# Nanobody substitutions against Cytokine-like protein 1

The target is Cytokine-like protein 1 from Ostariophysi: MLRNTLCFLTLVPLVWGQPYPIPPTCYTKVLTMGKEISQRVVEMKTSHDTRSCTHHMPYLNIDVHNACVMHTMNSYMSMLDGLRQRRCGYSRRVQALRGMIRQLYIIMSQRCHGELVFTVDNCAALERRPMGG

The starting nanobody, numbered sequentially along the chain: QVQLQESGGGLVQPGGSLRLSCAASGSISRFKAMGWYRQPPGKQREWVATIASNGRTKYADSVKGRFAISRDNAKNTVYLQMNDLKPEDTAVYYCNARVKMDESWGQGTQVTVSS

Structure prediction before any mutation:
Amino acid sequence: MLRNTLCFLTLVPLVWGQPYPIPPTCYTKVLTMGKEISQRVVEMKTSHDTRSCTHHMPYLNIDVHNACVMHTMNSYMSMLDGLRQRRCGYSRRVQALRGMIRQLYIIMSQRCHGELVFTVDNCAALERRPMGG
Amino acid sequence: QVQLQESGGGLVQPGGSLRLSCAASGSISRFKAMGWYRQPPGKQREWVATIASNGRTKYADSVKGRFAISRDNAKNTVYLQMNDLKPEDTAVYYCNARVKMDESWGQGTQVTVSS
């Protein structure tokens, strides 16, 4: 006797509406990168491999609405570059963090023009501890 | 979580006008910014306009001079006045709010401009 073939692949067009994911905006992208950078600064300042070189550095609490953030990112990259004479300066953690800051700086300066609007200008706020403060 | 609800979309002839509204569940005076995005048929969502907490406004080049964003803090509502509408303005329009370091979206309202 013939074997039964596959039950119908019913092309039941799914009349179920799935919520479509909202694609990330440029704003969402810079928020996500900023949160990651802020966390990685905390990790750099506390991790066994890097804390001896970096514990004295300020925090970097990225706030994309703060006009000082562009200047502060540049200053932070310069401080990280100053670690080259120390063992920590060759750490993958330090180099990755510097790369992330540079990438965020480029995205904010060249790609998110009208979507980003600065509403504050407070350099000191960017240097405070980001969580639980 | 902020809830946003758009209204005011519809069918309009080229050269016509519509006013979109976006009502928020929370006080918009505390938001960093609110804005409008749109998704034309078969295209990626694109930015239209932003109004910041300090009152600054910015517009995409394609809508400058034709669209005006405004807000009413007492009504917790942001508006998009759309004048001189063109067929290329046909899209689903989404309201957006930026609260602290987060972002909220409405469900969208359809605008169709057809001759």

All structures and binding outcomes described here are computed predictions, and none has been measured.

## E103W

In the binder's CDR3, E103 hydrogen-bonds to target T25 and T28 and rests against target Y27. With tryptophan in its place, the mutant is inferior by the score, and the starting design remains the parent sequence. The model cannot place this mutant reliably, so its contacts are unknown. A bulky ring is probably a poor replacement for a carboxylate that accepts hydrogen bonds from threonines.

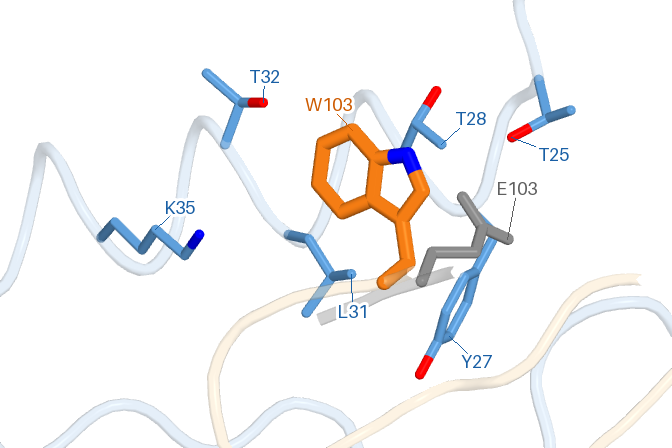
E103W near target T25, Y27 and T28, with the old side chain in gray, the new one in orange and target residues in blue. The close-ups each come from a single predicted structure, whose polar contacts are dashed; a bond that most other predictions lack is treated as absent in the text.

## K100V

Binder K100, also in CDR3, only grazes target Y27 and H65. The valine mutant is superior by the score and becomes the parent sequence.

V100 itself makes only faint contact with target L31, D63 and H65. In CDR2, binder T50 and N54 gain hydrogen bonds to the target backbone at E115 and T119, respectively, while binder K58 leaves target G114. Binder E103 takes over from M101 against target L31 and loses its hydrogen bond to target T25. Replacing the long, charged lysine may let the whole binder settle differently.

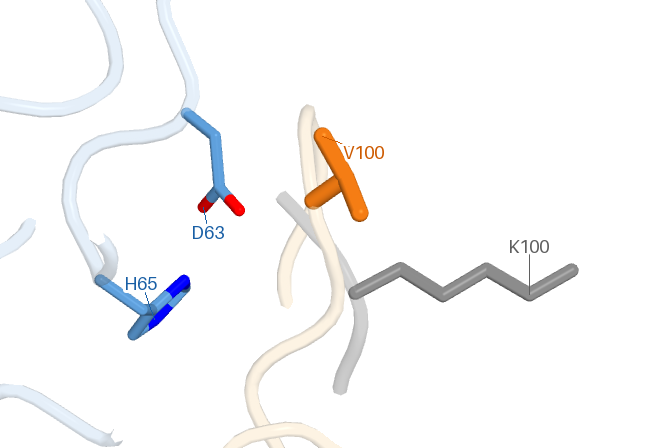
K100V beside target D63 and H65.

## K32L+D102W

Binder K32 in CDR1 lies against target H65, and D102 in CDR3 brushes target Y27, L31 and K35. Making both hydrophobic gives a mutant that is far inferior by the score, and it is dropped. No dependable binding pose emerges. Losing either charge or adding the large indole could be responsible, but the pair does not separate these effects.

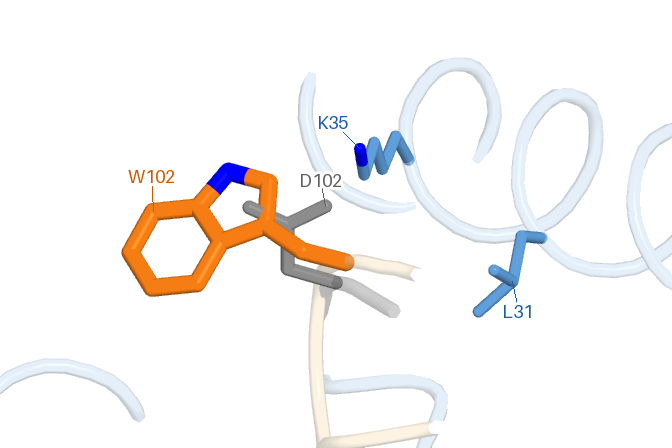
D102W near target L31 and K35.

## M101I

M101 in CDR3 lies against target K35 and hydrogen-bonds to it through its own backbone. By the score, isoleucine is inferior, so methionine stays. I101 retains only a glancing contact with target K35. Binder T50 and N54 lose their hydrogen bonds to the target backbone, although binder K58 returns to target G114. Branching close to the main chain may hinder the loop's approach to the target helix.

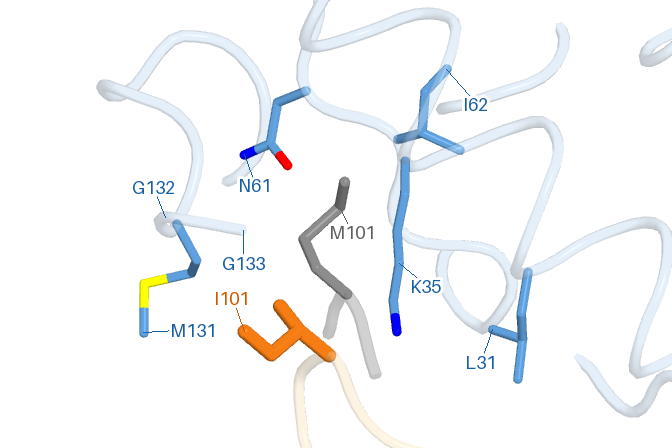
M101I with target L31, K35, N61 and I62.

## V99E

V99 in CDR3 makes only marginal contact with target Y27 and H65. Glutamate proves superior by the score and joins K100V in the parent sequence. E99 is just as peripheral, skimming target Y27, L31 and H65, so the contacts do not explain the gain.

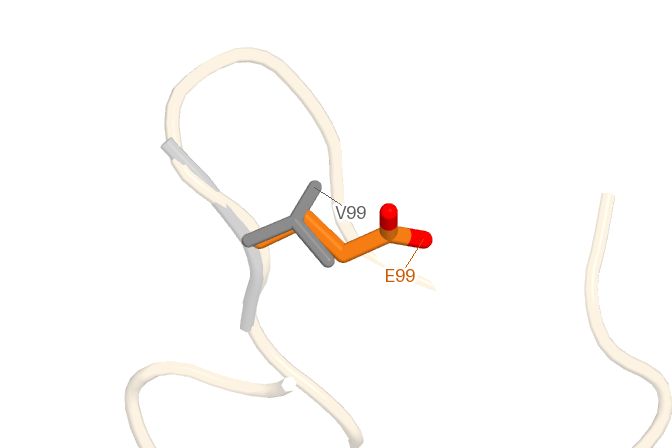
V99E, with no target residue near enough to be drawn.

## S53N+M101Y

S53 in CDR2 lightly touches target T119, while binder M101 holds its packing and backbone hydrogen bond with target K35. The double mutant is about level by the score, and neither substitution is kept. N53 sits more closely against target T119 and Y101 preserves the interactions with target K35, but binder T50 loses its hydrogen bond to the backbone of target E115. Small gains and losses may cancel.

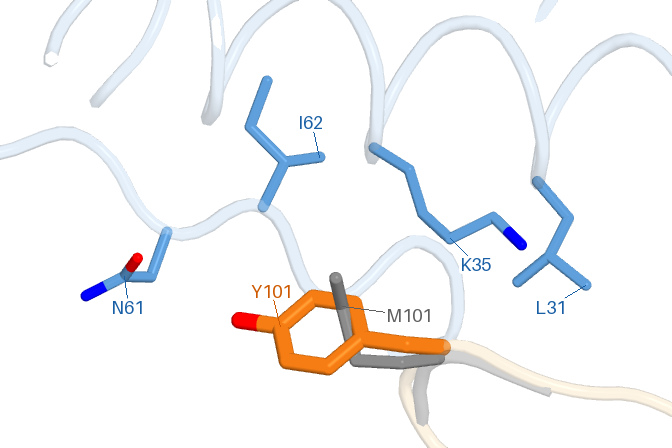
M101Y among target L31, K35, N61 and I62.

## R98G+M101Y

R98 in CDR3 leans on target Y27 and hydrogen-bonds to the backbone of target E115, and binder M101 engages target K35. This pair of substitutions is superior by the score, and both enter the parent sequence.

G98 hardly reaches target Y27, but Y101 now lies along the target helix at G34, K35 and S38, with a hydrogen bond to S38. Binder D102 gains a salt bridge to target K35, binder N54 settles against target T119, and binder E103 leaves target Y27. Tyrosine does not reach this far along the helix in S53N+M101Y, which suggests that glycine gives the loop room or flexibility to reposition it. Neither substitution is tested alone, so the credit belongs to the pair.

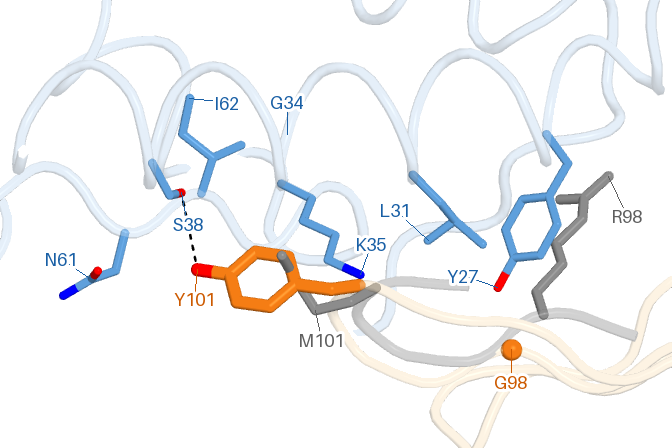
R98G+M101Y with target Y27, L31, G34, K35 and S38.

## G98L

Binder G98 has no side chain and only a slight contact with target Y27. Leucine here is far inferior by the score, and glycine is retained. L98 does pack against target Y27, and framework residues R45 and W105 gain contact with target I22. However, binder D102 loses its salt bridge to target K35, and binder E103 comes off target L31. Filling this space appears to shift CDR3 away from more useful interactions.

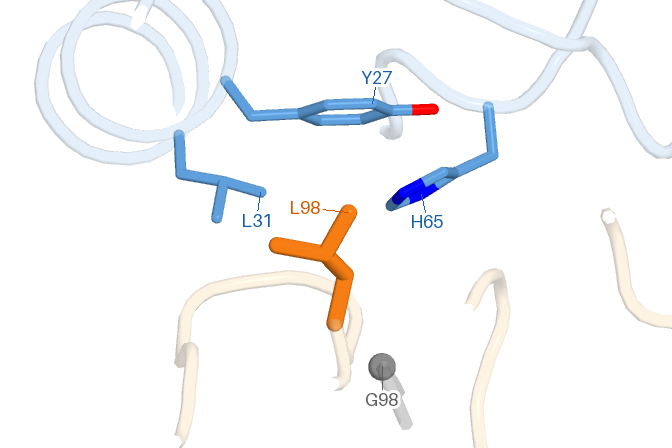
G98L near target Y27, L31 and H65.

## A33S

A33 in CDR1 sits just within reach of target Y27 and H65. Serine leaves the score essentially unchanged and is not adopted. S33 lies more snugly against target Y27, but its hydroxyl gains no hydrogen bond to the target, which may be why it adds little.

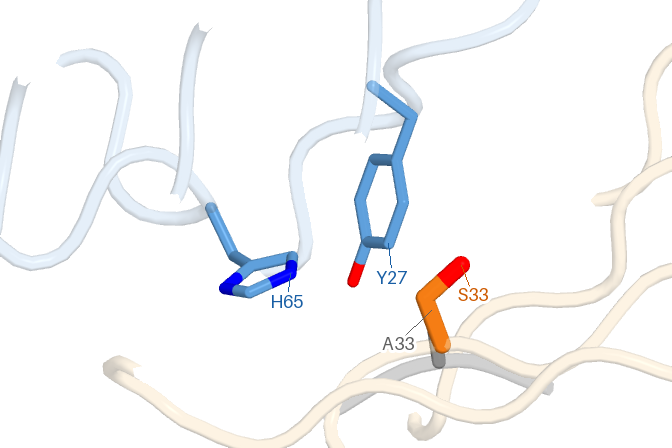
A33S beside target Y27 and H65.

## Y101F+E103Q

Binder Y101 covers target G34, K35 and S38 and hydrogen-bonds to S38. Binder E103 contacts target T28 and L31 and hydrogen-bonds to T28. Removing the hydroxyl from one and the charge from the other yields a mutant far inferior by the score, so the parent sequence stands.

F101 touches target K35, S38 and N61 without the hydrogen bond. Q103 keeps its packing but bonds to the backbone of target T28. In CDR2, N54 loses a hydrogen bond to the backbone of target F118, and R56 loses a salt bridge to target D121. Either substitution could be responsible, and the effects seem to spread well beyond CDR3.

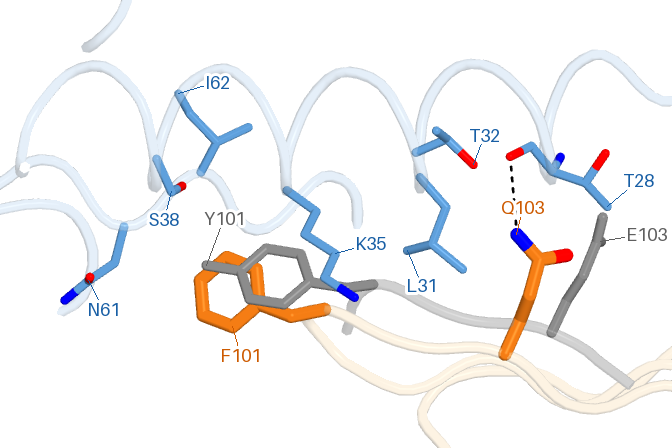
Y101F+E103Q with target T28, L31, K35, S38 and N61.

## G98F

This substitution puts an aromatic ring at binder G98, which scarcely meets target Y27. By the score the mutant is far inferior, and it is discarded. F98 presses against target Y27 and L31, while framework residues R45 and Y94 pick up target I22. As with leucine, bulk at position 98 comes with new framework contacts, suggesting that the binder tilts into a less favorable orientation.

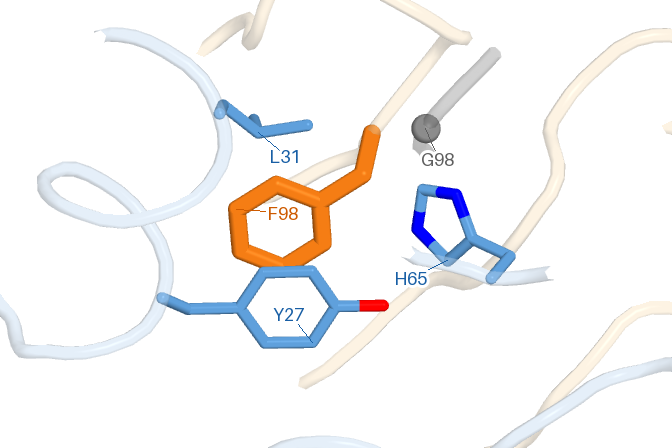
G98F near target Y27, L31 and H65.

## E103D

Binder E103, hydrogen-bonded to target T28 and resting on T28 and L31, is shortened by one methylene. The mutant and the parent sequence are comparable by the score, and glutamate stays. D103 makes the same contacts, so the carboxylate probably matters more than the length of the side chain.

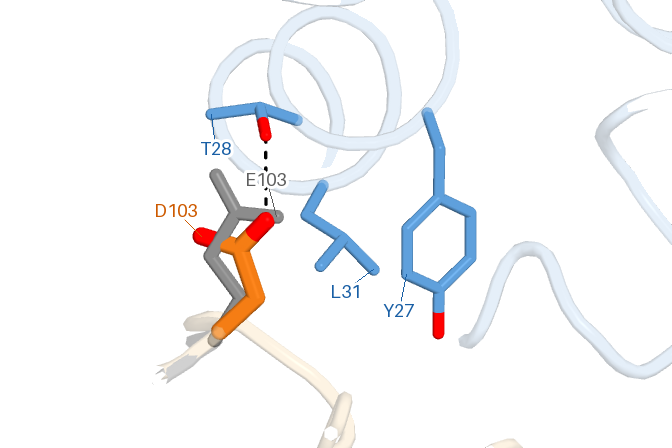
E103D near target Y27, T28 and L31, with the old binder laid onto the new pose.

## R56K

R56 in CDR2 lies on target V117, hydrogen-bonds to the backbone of target F118 and forms a salt bridge with target D121. Lysine roughly ties by the score and is not carried forward. K56 keeps the packing and the salt bridge but lacks the hydrogen bond, suggesting that a long, positive side chain is sufficient.

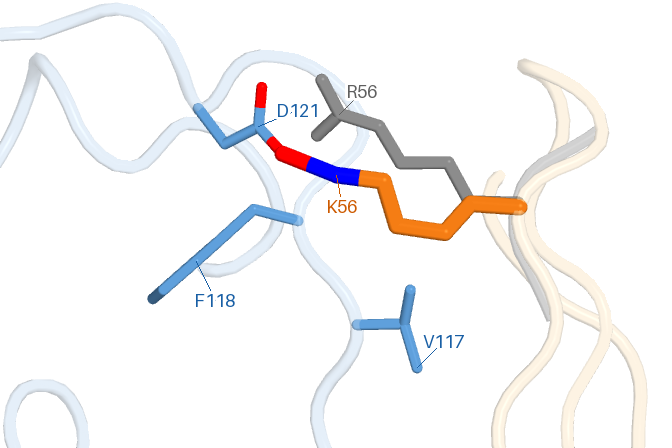
R56K with target V117, F118 and D121.

## V100F

In the parent sequence, binder V100 now rests against target D63. Phenylalanine makes no clear difference to the score, so valine remains. F100 spreads over target N61, I62 and D63. This polar-flanked stretch of target loop seems to have room for a ring while offering little reward for covering it.

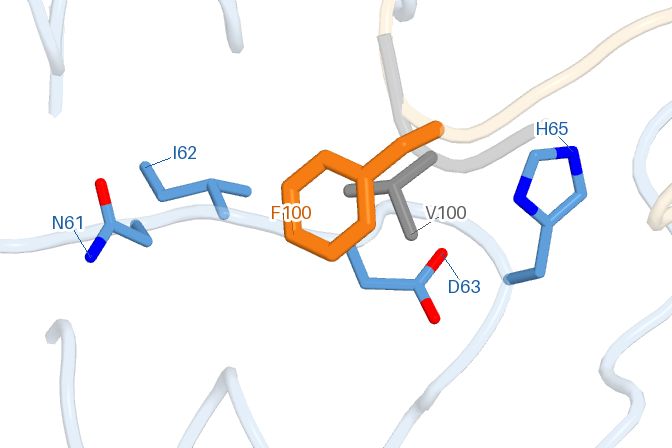
V100F beside target N61, I62, D63 and H65.

## E103R

This substitution reverses the charge of binder E103, which hydrogen-bonds to target T28 and contacts T28 and L31. The result is far inferior by the score, and glutamate is kept. R103 lies against target Y27 and L31 with no bond to T28. Binder N54 loses its hydrogen bonds to the backbone of target F118 and T119, and binder Y101 slips off target G34. Together with the tryptophan, glutamine and aspartate mutants, this points to a preference for an acid here.

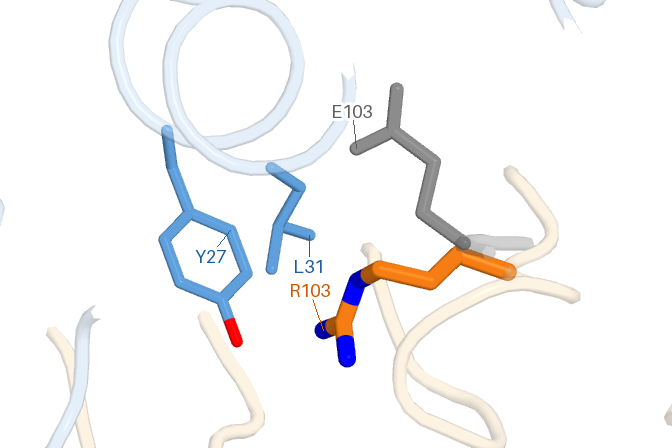
E103R near target Y27 and L31, with the old binder laid onto the new pose.

## R98G+V99E+K100V+M101Y

The best design overall carries these four CDR3 substitutions. It is far superior to the starting nanobody by the score, and its interface is predicted with confidence.

Its sequence: QVQLQESGGGLVQPGGSLRLSCAASGSISRFKAMGWYRQPPGKQREWVATIASNGRTKYADSVKGRFAISRDNAKNTVYLQMNDLKPEDTAVYYCNAGEVYDESWGQGTQVTVSS

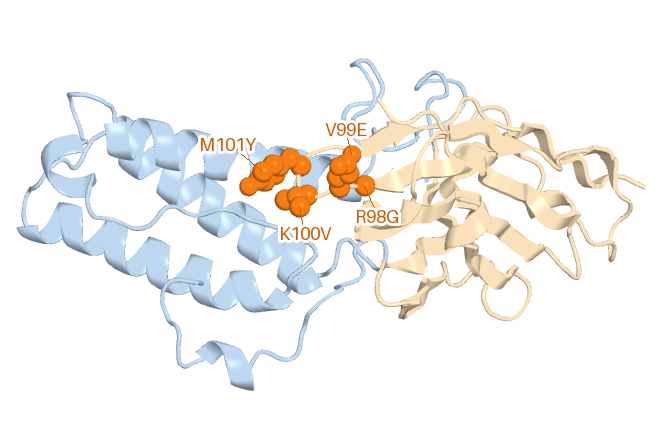
The whole final complex, with the target in pale blue, the binder in pale orange and the side chains that differ from the start as orange spheres.

## What the predictions favor

The predictions favor a CDR3 that follows the target helix from T28 to S38. That means an acid at binder position 103 for target T28, aspartate at 102 for target K35, and tyrosine at 101 reaching target S38, paired with glycine at 98. Valine and phenylalanine both serve at binder position 100, and glutamate is preferred to valine at 99 for reasons that remain unclear.

A second patch involves the target loop from G114 to D121. Binder N54 hydrogen-bonds to its backbone, arginine or lysine at binder position 56 pairs with target D121, and binder T50, A52 and K58 surround target V117. Among the framework aromatics, which are not varied here, Y37 and W47 meet target E115 and W105 meets target T25. Binder K32 pairs with target D63.

The predictions disfavor large hydrophobic residues at binder position 98, isoleucine at 101, and tryptophan or arginine at 103, along with the pairs K32L+D102W and Y101F+E103Q. Extra local packing alone does not improve predicted binding in these mutants, so preserving the polar interactions of both patches appears to matter more.